# Side-chain chemistry at a nanobody interface with a cystatin domain

A surface that mixes small nonpolar side chains, exposed backbone and charged groups poses a problem of balance: a binder must cover the nonpolar parts closely without stranding polar groups away from water. The target here, a cystatin domain-containing protein from Opisthokonta, presented such a surface across a helix, several strands and their neighbouring loops.

Target sequence: MSGMPGGTSNARDADAETQSILDQVKSQAEEKAGKSFSQFVAKQVATQVVAGTNFFVKADIGNGEQVHVRIFRSLPPAQALSVHSIQTGKTASDPLVHF

Starting nanobody (VHH): QVQLVESGGGLVQAGGSLRLSCTASGYTSNIALLAWYRQAPGKERELVAAIANNGYIEYADSVKGRFTISRDNTKNTVSLQMDSLKPEDTAVYYCNAQRQRRGSISAKYFWGQGTQVTVSS

Modelled complex:
């Protein structure tokens, strides 16, 4: 892994654009988490510029549990979204950080 | 708008060297990443090397140790020193800039016209 934490934005409140990204990768995120999510609601997002964009998204999956999802968007024209990794067992108080 | 102009391509023998240069003009203050990509005939465009305004550097495995990316922020220039060139490095090389938009997770991408690099055996 050659990625470094430099260039990662501060976490900010998620928006509709972030939610759209989560909706597109829900199946991938569930597969990596090993469970289905009853909801998948973006709460916060941070970005990192690499060759493409890494999104670090704090998401509410229901029942007081949050996950932190790292999603990569490839460069145009593909702009393909893929889930790189997911951290489960989080709460709203866990800060969103680079992973 | 960001305009990118490449130079330095050409024909070179295997084992030789070339230095590519790309100058950015226009709205350059928010360029987060400058990169070199290449596209060989019949293949998809692939990353070669990238350098961010924060010092992040990435190389494709196929060029690591042979190519060196560098950036001169005073001239808004990114360069690619290509040493130990191989025939498989033959491609059109494209300069790319990624501009970070404030208040959005969107990025804008700008491409140069490309410069041909041909490595003969």
């Amino acid at each position: 892994m050659s990625g470094m934490p430099g260039g990662t934005s501060n976490a900010r409140d998620a928006d509709a654009e972030t939610q759209s990204i989560l909706d597109q990768v829900k199946s991938q995120a569930e597969e990596k988490a090993g469970k289905s999510f009853s909801q998948f609601v973006a709460k916060q997002v941070a970005t990192q510029v690499v060759a493409g964009t890494n999104f670090f998204v704090k998401a509410d999956i229901g029942n007081g549990e949050q996950v932190h999802v790292r999603i990569f968007r490839s460069l145009p024209p593909a702009q393909a979204l893929s889930v790189h990794s997911i951290q489960t067992g989080k709460t709203a108080s866990d800060p969103l950080v680079h992973f | 708008q960001v305009q990118l102009v490449e130079s330095g391509g050409g024909l070179v023998q295997a084992g030789g060297s070339l230095r590519l240069s790309c100058t950015a003009s226009g709205y350059t203050s928010n360029i987060a990443l400058l990169a070199w990509y290449r596209q060989a005939p019949g293949k998809e465009r692939e990353l070669v090397a990238a350098i961010a305004n924060n010092g992040y550097i990435e190389y494709a495995d196929s060029v690591k140790g042979r190519f060196t990316i560098s950036r001169d922020n005073t001239k808004n220039t990114v360069s690619l020193q290509m040493d130990s060139l191989k025939p498989e490095d033959t491609a059109v090389y494209y300069c790319n800039a990624q501009r970070q938009r404030r208040g959005s997770i969107s990025a804008k991408y700008f491409w140069g016209q490309g410069t041909q690099v041909t490595v003969s055996s």

Residues were numbered sequentially along each chain, not by an antibody scheme. All structures and effects on binding were computed, and none was tested experimentally.

In the starting model, binder I105 in CDR3 lay among target E17, T18, I21, V45, T47 and F55, while its neighbours S104 and S106 hydrogen-bonded to target E17. Binder A32, L33 and Q98 gathered around target V49. Binder Y56, L47, Y37 and Y109 met target V50, A51, L75 and P76, respectively. At each step, a script edited the best binder so far, called the parent, and the variant was compared with it.

## 1. Y56E/A107D

Y56E/A107D was predicted to bind about as tightly as the parent and was not kept. In CDR3, D107 turned a marginal contact with target R73 into a salt bridge and hydrogen-bonded to target T53, while E56 in CDR2 stayed against target V50. The pose shifted, however, exchanging several contacts elsewhere, and the new charge pair came with no net benefit.

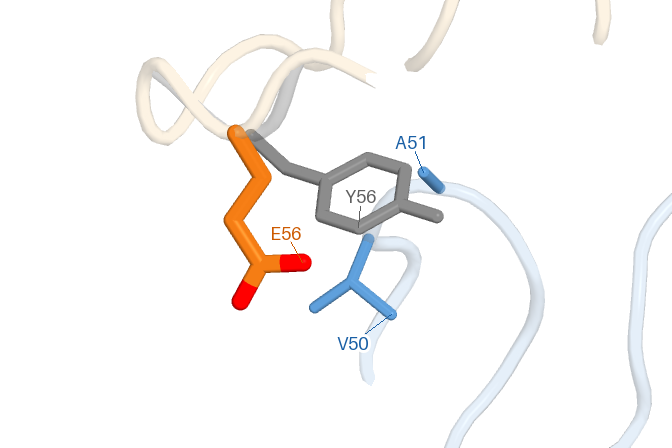
Y56E beside target V50 and A51, with the old binder laid onto the new pose; close-ups show old side chains in gray, new ones in orange and target residues in blue. Each close-up shows one of several predicted models, with close polar atoms joined by dashes; the discussion ignores those that don't recur across predictions.

## 2. A32G/Y109R

With A32G/Y109R, the nanobody was predicted to bind more weakly. In the parent, A32 in CDR1 touched target V49 and Y109 in CDR3 rested on target P76. The variant could not be placed reliably, so the loss of nonpolar packing was only a possible explanation.

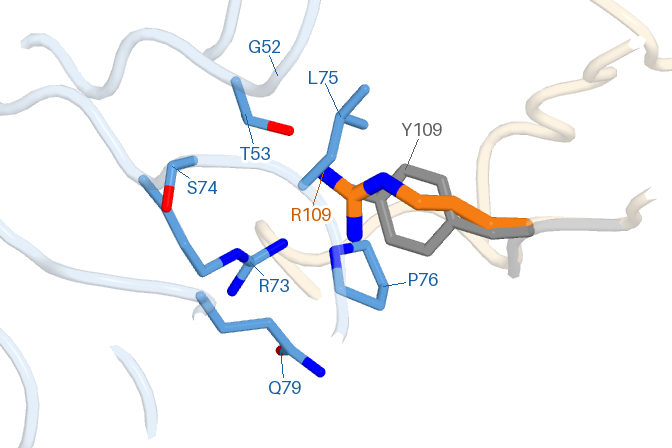
Y109R near target R73, L75, P76 and Q79, with the variant laid onto the parent's pose.

## 3. S104T/Y109D

The CDR3 pair S104T/Y109D also gave weaker predicted binding. Threonine retained a hydroxyl like the one S104 offered to target E17, whereas aspartate replaced the ring on target P76 with a small charged group. That looked the harsher change, but no dependable pose emerged to support the inference.

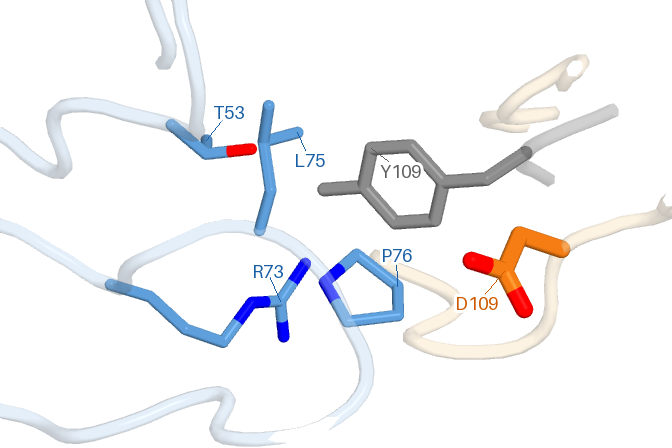
Y109D with target T53, R73, L75 and P76.

## 4. Q100M/G103N

Q100M/G103N was predicted to bind more tightly and became the parent. In CDR3, Q100 had only grazed target T47 and V49, whereas M100 packed against target T53. Binder position 103 remained at the fringe of target R12. A flexible nonpolar side chain plausibly suited the threonine's methyl-bearing surface, although the edits were not tested separately.

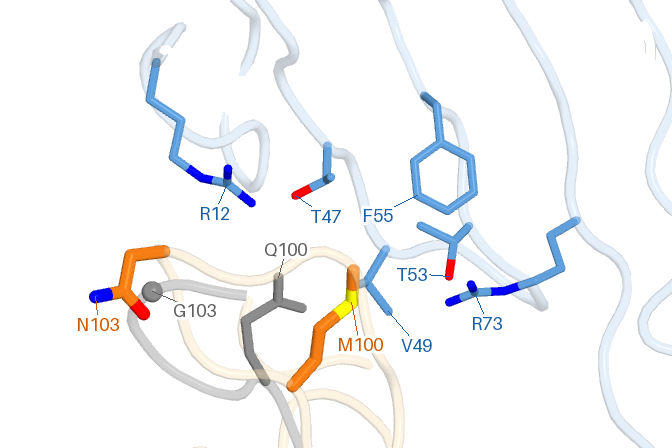
Q100M/G103N with target R12, T47, V49 and T53.

## 5. N54Y/Y109F

N54Y/Y109F was predicted to bind far more tightly, and both edits were carried forward. In CDR2, Y54 preserved the asparagine's hydrogen bond to the backbone of target V49 and extended its packing from target G7 to G6 as well. Glycines leave backbone exposed, which may have suited a flat ring. F109 held target P76 but no longer reached Q79. Elsewhere, binder M100 gained target V49, and binder Y37 lost a hydrogen bond to the backbone of target P76.

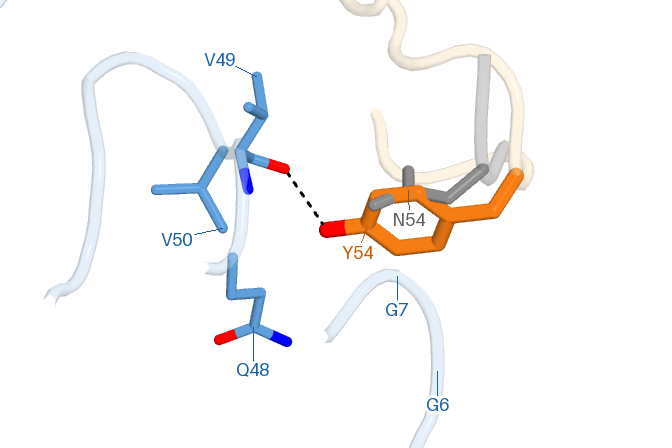
N54Y with target G6, G7, Q48, V49 and V50.

## 6. L33Y/I105L

Predicted binding was far weaker with L33Y/I105L. In CDR1, Y33 kept the leucine's contacts with target V49 and L75 and added packing and hydrogen bonds at target V50 and A51, bonding to their backbone. L105 lost target T47 but gained a backbone hydrogen bond to target E17. The contacts did not explain so large a decline; poor steric fit at either position was one possibility.

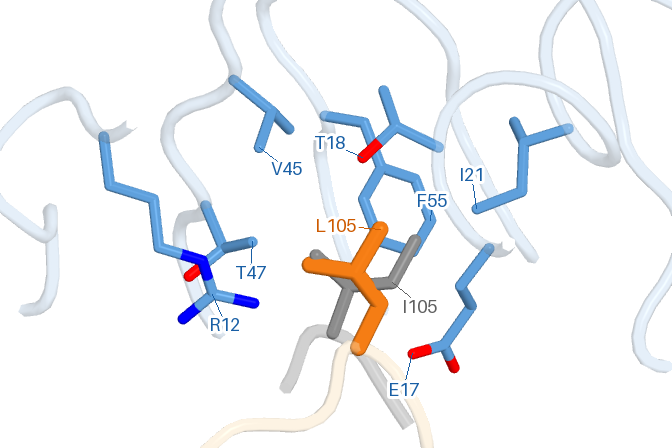
I105L among target E17, T18, I21, V45, T47 and F55.

## 7. L33F/S106G

L33F/S106G was likewise predicted to bind far more weakly. Phenylalanine added bulk where L33 had met target V49 and L75, and glycine replaced a CDR3 serine that by then only brushed target E17. Crowding or a looser loop could have been responsible, but the modelled complex was too uncertain to tell.

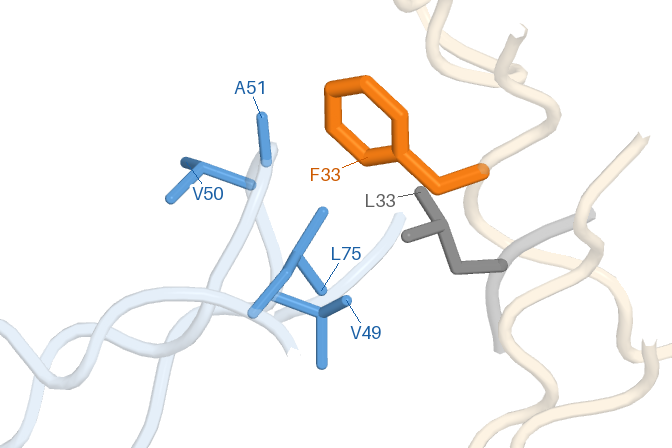
L33F with target V49, V50, A51 and L75.

## 8. I105F/S106V

The I105F/S106V variant was predicted to bind more weakly. F105 retained the isoleucine's partners, reached target R12 and added a backbone hydrogen bond to target E17, which V106, like the serine, scarcely met. Binder Q98 lost its hydrogen bond to target T53. The ring may have been too large to sit between helix and strands without disturbing CDR3.

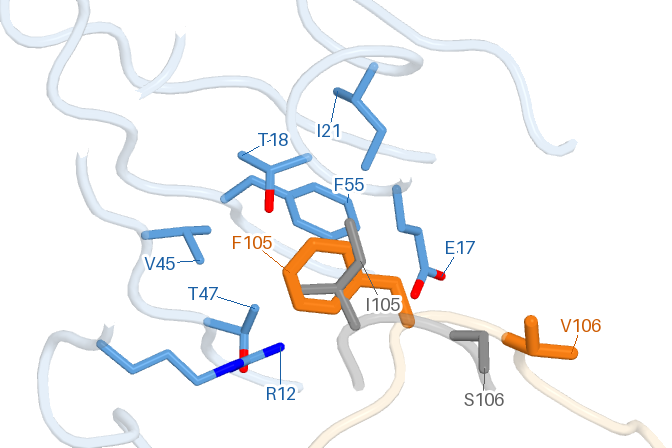
I105F/S106V with target R12, E17, I21 and F55.

## 9. S106W/F109R

S106W/F109R weakened predicted binding greatly. W106 packed against target E17 and F55, where serine had made little contact, and R109 still lay on target P76. Contacts elsewhere were rearranged, with binder L33 and L47 both leaving target L75. Reduced cover of that leucine, together with a charge in place of a ring, may have outweighed the added packing.

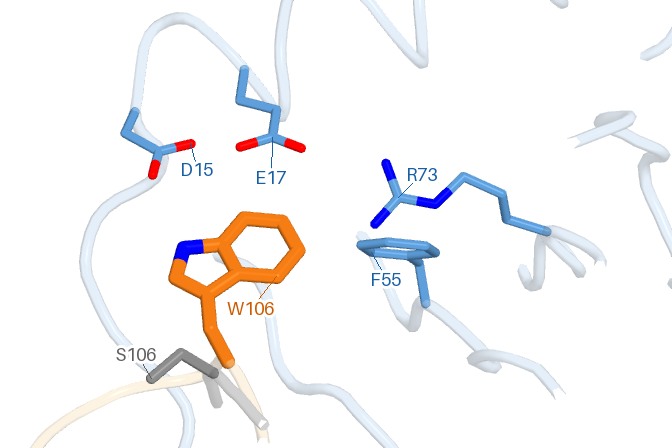
S106W with target D15, E17, F55 and R73, the old binder laid onto the new pose.

## 10. E58H/Q98M

E58H/Q98M was predicted to bind more tightly and replaced the parent. H58 in CDR2 touched target A51, as the glutamate had. In CDR3, M98 exchanged a hydrogen bond to target T53 for packing against target V49, a plausible match of nonpolar surfaces. Binder M100 moved from target V49 to T47 and T53, and binder Y37 regained its bond to target P76, although binder I105 lost target V45 and T47. Neither edit could be credited alone.

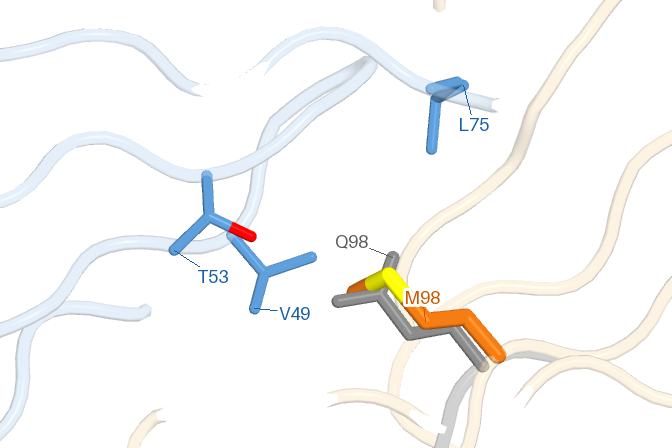
Q98M with target V49, T53 and L75.

## 11. A32M/S104D/F109D

The triple edit A32M/S104D/F109D was predicted to bind far more weakly. It enlarged the side chain at target V49, put an acid near target R12 and E17, and removed the ring covering target L75, P76 and Q79. No trustworthy pose was obtained, but the outcome echoed step 3, which also placed aspartate at binder position 109.

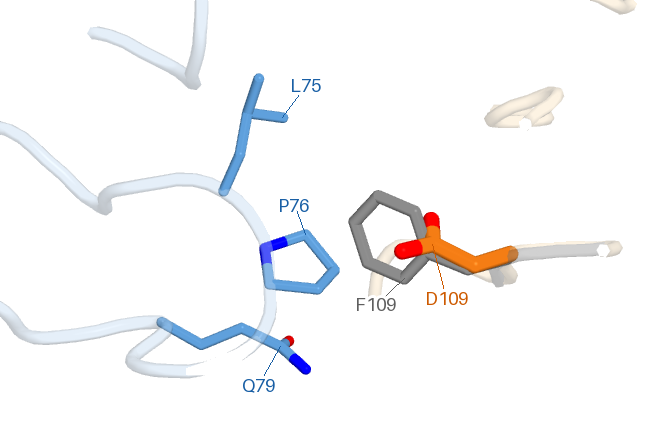
F109D with target L75, P76 and Q79, the variant laid onto the parent's pose.

## 12. N103G/F109Y

N103G/F109Y left predicted binding essentially unchanged, and the parent stayed. G103 was as peripheral to target R12 as the asparagine had been, and Y109 kept target P76 and Q79 while losing L75. Because both edits restored starting residues, the result suggested, without proving, that Q100M and N54Y had mattered most in steps 4 and 5.

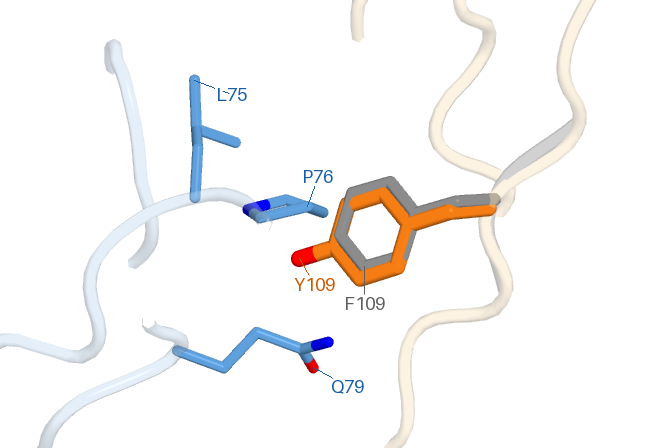
F109Y with target L75, P76 and Q79.

## 13. R102Q/N103W

R102Q/N103W made no appreciable difference to predicted binding and was set aside. Both CDR3 positions had only skirted target R12. Q102 now hydrogen-bonded to it through the binder backbone, while even tryptophan at 103 found little to touch, consistent with a tolerant edge of the interface.

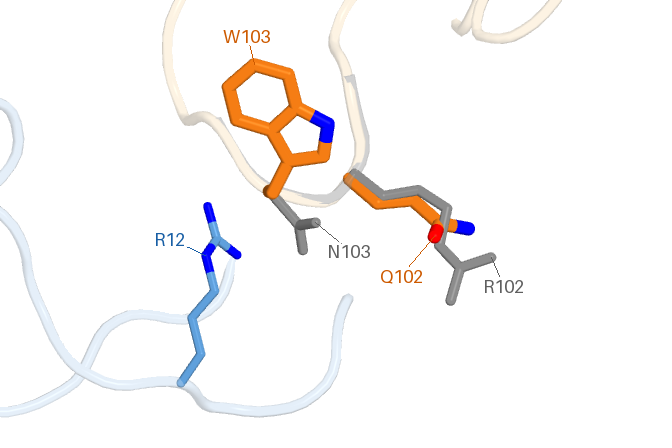
R102Q/N103W beside target R12.

## 14. Y54L/I105R

With Y54L/I105R, the nanobody was predicted to bind far more weakly. L54 kept target G7 but lost G6 and the hydrogen bond to target V49. R105 formed a salt bridge with target D15 and reached V45, but left target T18 and I21. The charge pair apparently could not compensate for losing the tyrosine and bringing a charge into a largely nonpolar patch.

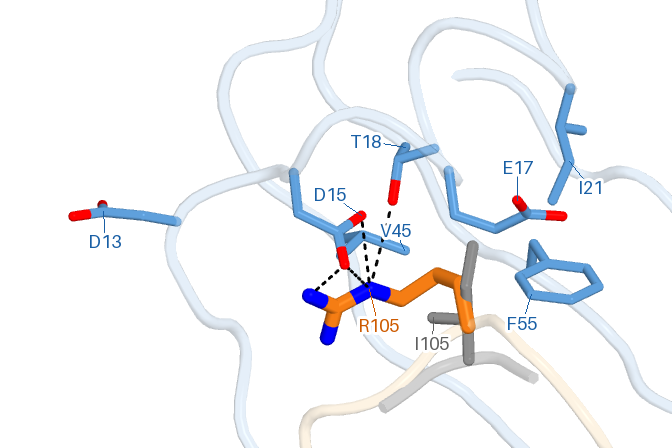
I105R with target D15, E17, T18, I21, V45 and F55.

## 15. L33V/M98I

L33V/M98I gave much weaker predicted binding. The shorter V33 retained target V49 but lost L75, while I98 moved from target V49 to L75. Binder M100 left target T47 and T53 for V49, and binder I105 regained some packing but lost its backbone hydrogen bond to target R73. Both edits preserved nonpolar character, so shape seemed to matter here.

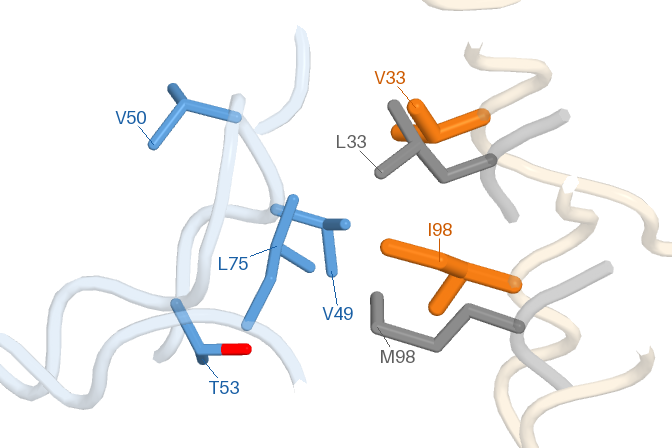
L33V/M98I with target V49, V50, T53 and L75.

## 16. Y56W/F109T

Y56W/F109T was predicted to bind far more weakly than the parent. W56 covered target V50 and A51, as tyrosine had, whereas T109 kept target P76 but lost L75 and Q79. The hydrogen bond from binder Y37 to target P76 also disappeared. These losses pointed to the missing ring at 109, though a cost from tryptophan could not be excluded.

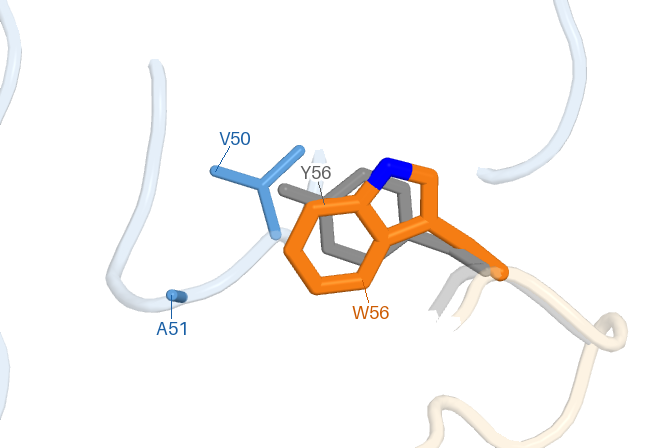
Y56W beside target V50 and A51.

## 17. Y54P/F109M

Weaker binding was predicted for Y54P/F109M. P54 made no stable contact, giving up target G6, G7 and the V49 backbone, and M109 held target P76 without L75 or Q79. The pose shifted, drawing binder Y56 and H58 away from target A51. Fresh contacts around target V49 to A51 apparently did not replace what the two rings had supplied.

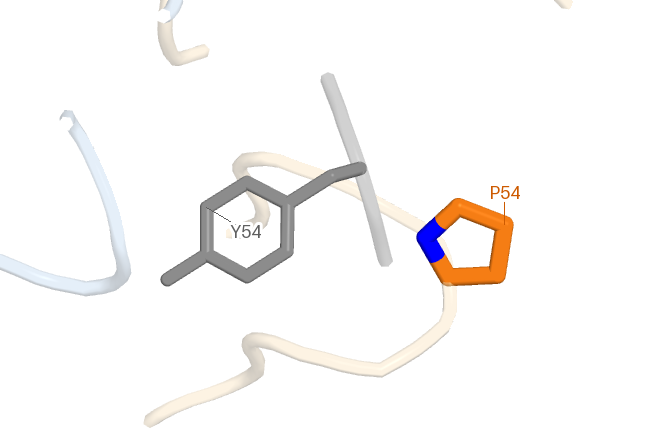
Y54P with the old binder laid onto the new pose and no target residue close enough to be drawn.

## 18. A32K/F109Y

A32K/F109Y was predicted to bind about as well as the parent, which was retained. K32 met target V49 as alanine had, perhaps through its hydrocarbon stem. Y109 covered target L75 and P76 but not Q79, and binder M100 lost target T47. As in step 12, tyrosine appeared an adequate substitute for phenylalanine.

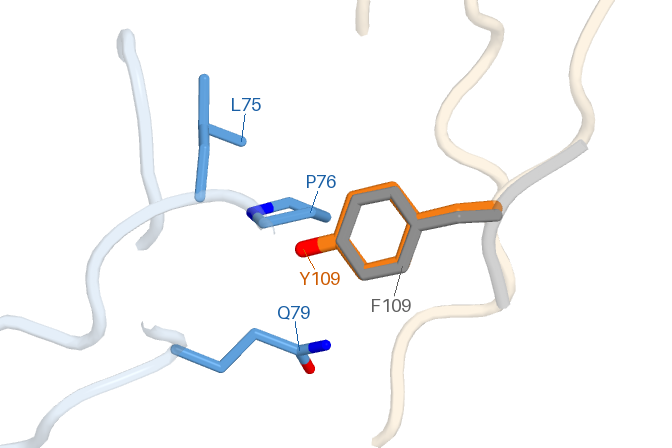
F109Y beside target L75, P76 and Q79.

## 19. N103D/I105V/S106I

N103D/I105V/S106I was predicted to bind more tightly and was kept. D103 turned a glancing contact with target R12 into a backbone hydrogen bond, with no salt bridge seen. V105 lost target T18 but retained E17, I21, F55 and the backbone bond to R73. I106 packed against target E17 in place of the serine's hydrogen bond. Two branched nonpolar residues may have fitted this surface well, but the three contributions were not separable.

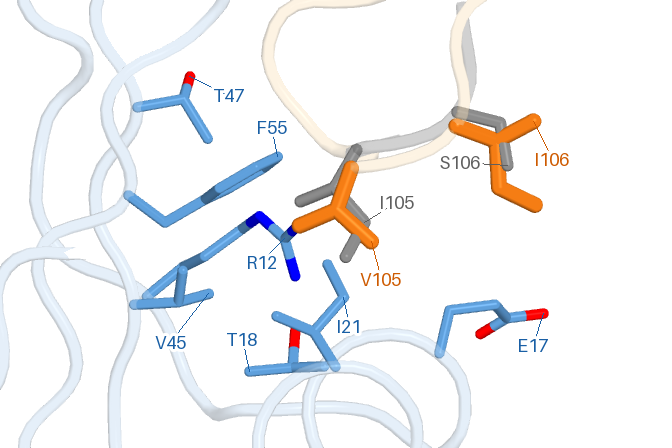
I105V/S106I with target R12, E17, T18, I21 and F55.

## The resulting design and the target's preferences

The best design came from step 19 and carried N54Y/E58H/Q98M/Q100M/G103D/I105V/S106I/Y109F relative to the start. It was predicted to bind far more tightly than the starting nanobody, with a confidently modelled interface.

Final sequence: QVQLVESGGGLVQAGGSLRLSCTASGYTSNIALLAWYRQAPGKERELVAAIANYGYIHYADSVKGRFTISRDNTKNTVSLQMDSLKPEDTAVYYCNAMRMRRDSVIAKFFWGQGTQVTVSS

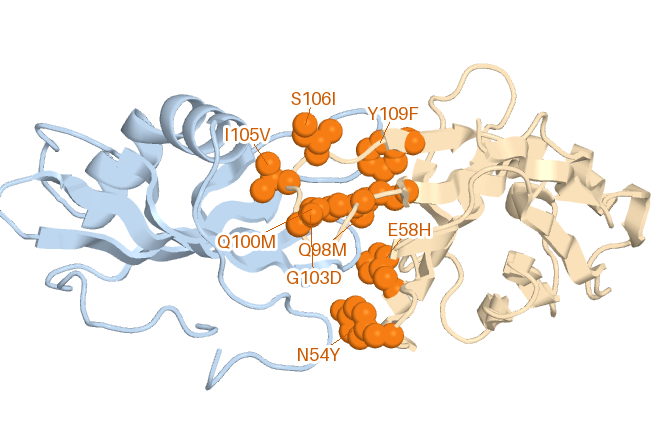
The final complex, with the target in pale blue, the binder in pale orange and side chains that differ from the start as orange spheres.

Because edits always came in groups, preferences at single positions remained inferences. Around target T47, V49, T53 and L75, the predictions favored leucine at binder position 33 and flexible nonpolar methionines at 98 and 100. They favored tyrosine at 54, covering target G6 and G7 while bonding to the V49 backbone, and phenylalanine or tyrosine at 109, over target P76. Binder Y56 and H58 covered target A51, and framework Y37, L47 and W111 supported the contact with target L75 and P76.

Against target E17, I21 and F55, the predictions favored a compact β-branched residue at binder position 105, either isoleucine or valine, the latter accompanied by D103 and I106. Binder positions 102 and 103 appeared permissive, and 32 accepted lysine.

The changes to avoid, by these predictions, were an aromatic residue or valine at 33, loss of the ring at 54 or 109, and leucine, phenylalanine or arginine at 105. Variants with new salt bridges brought no predicted gain, and extra contacts alone were a poor guide. Overall, the predictions favored nonpolar side chains of matching size and shape, supported by backbone hydrogen bonds.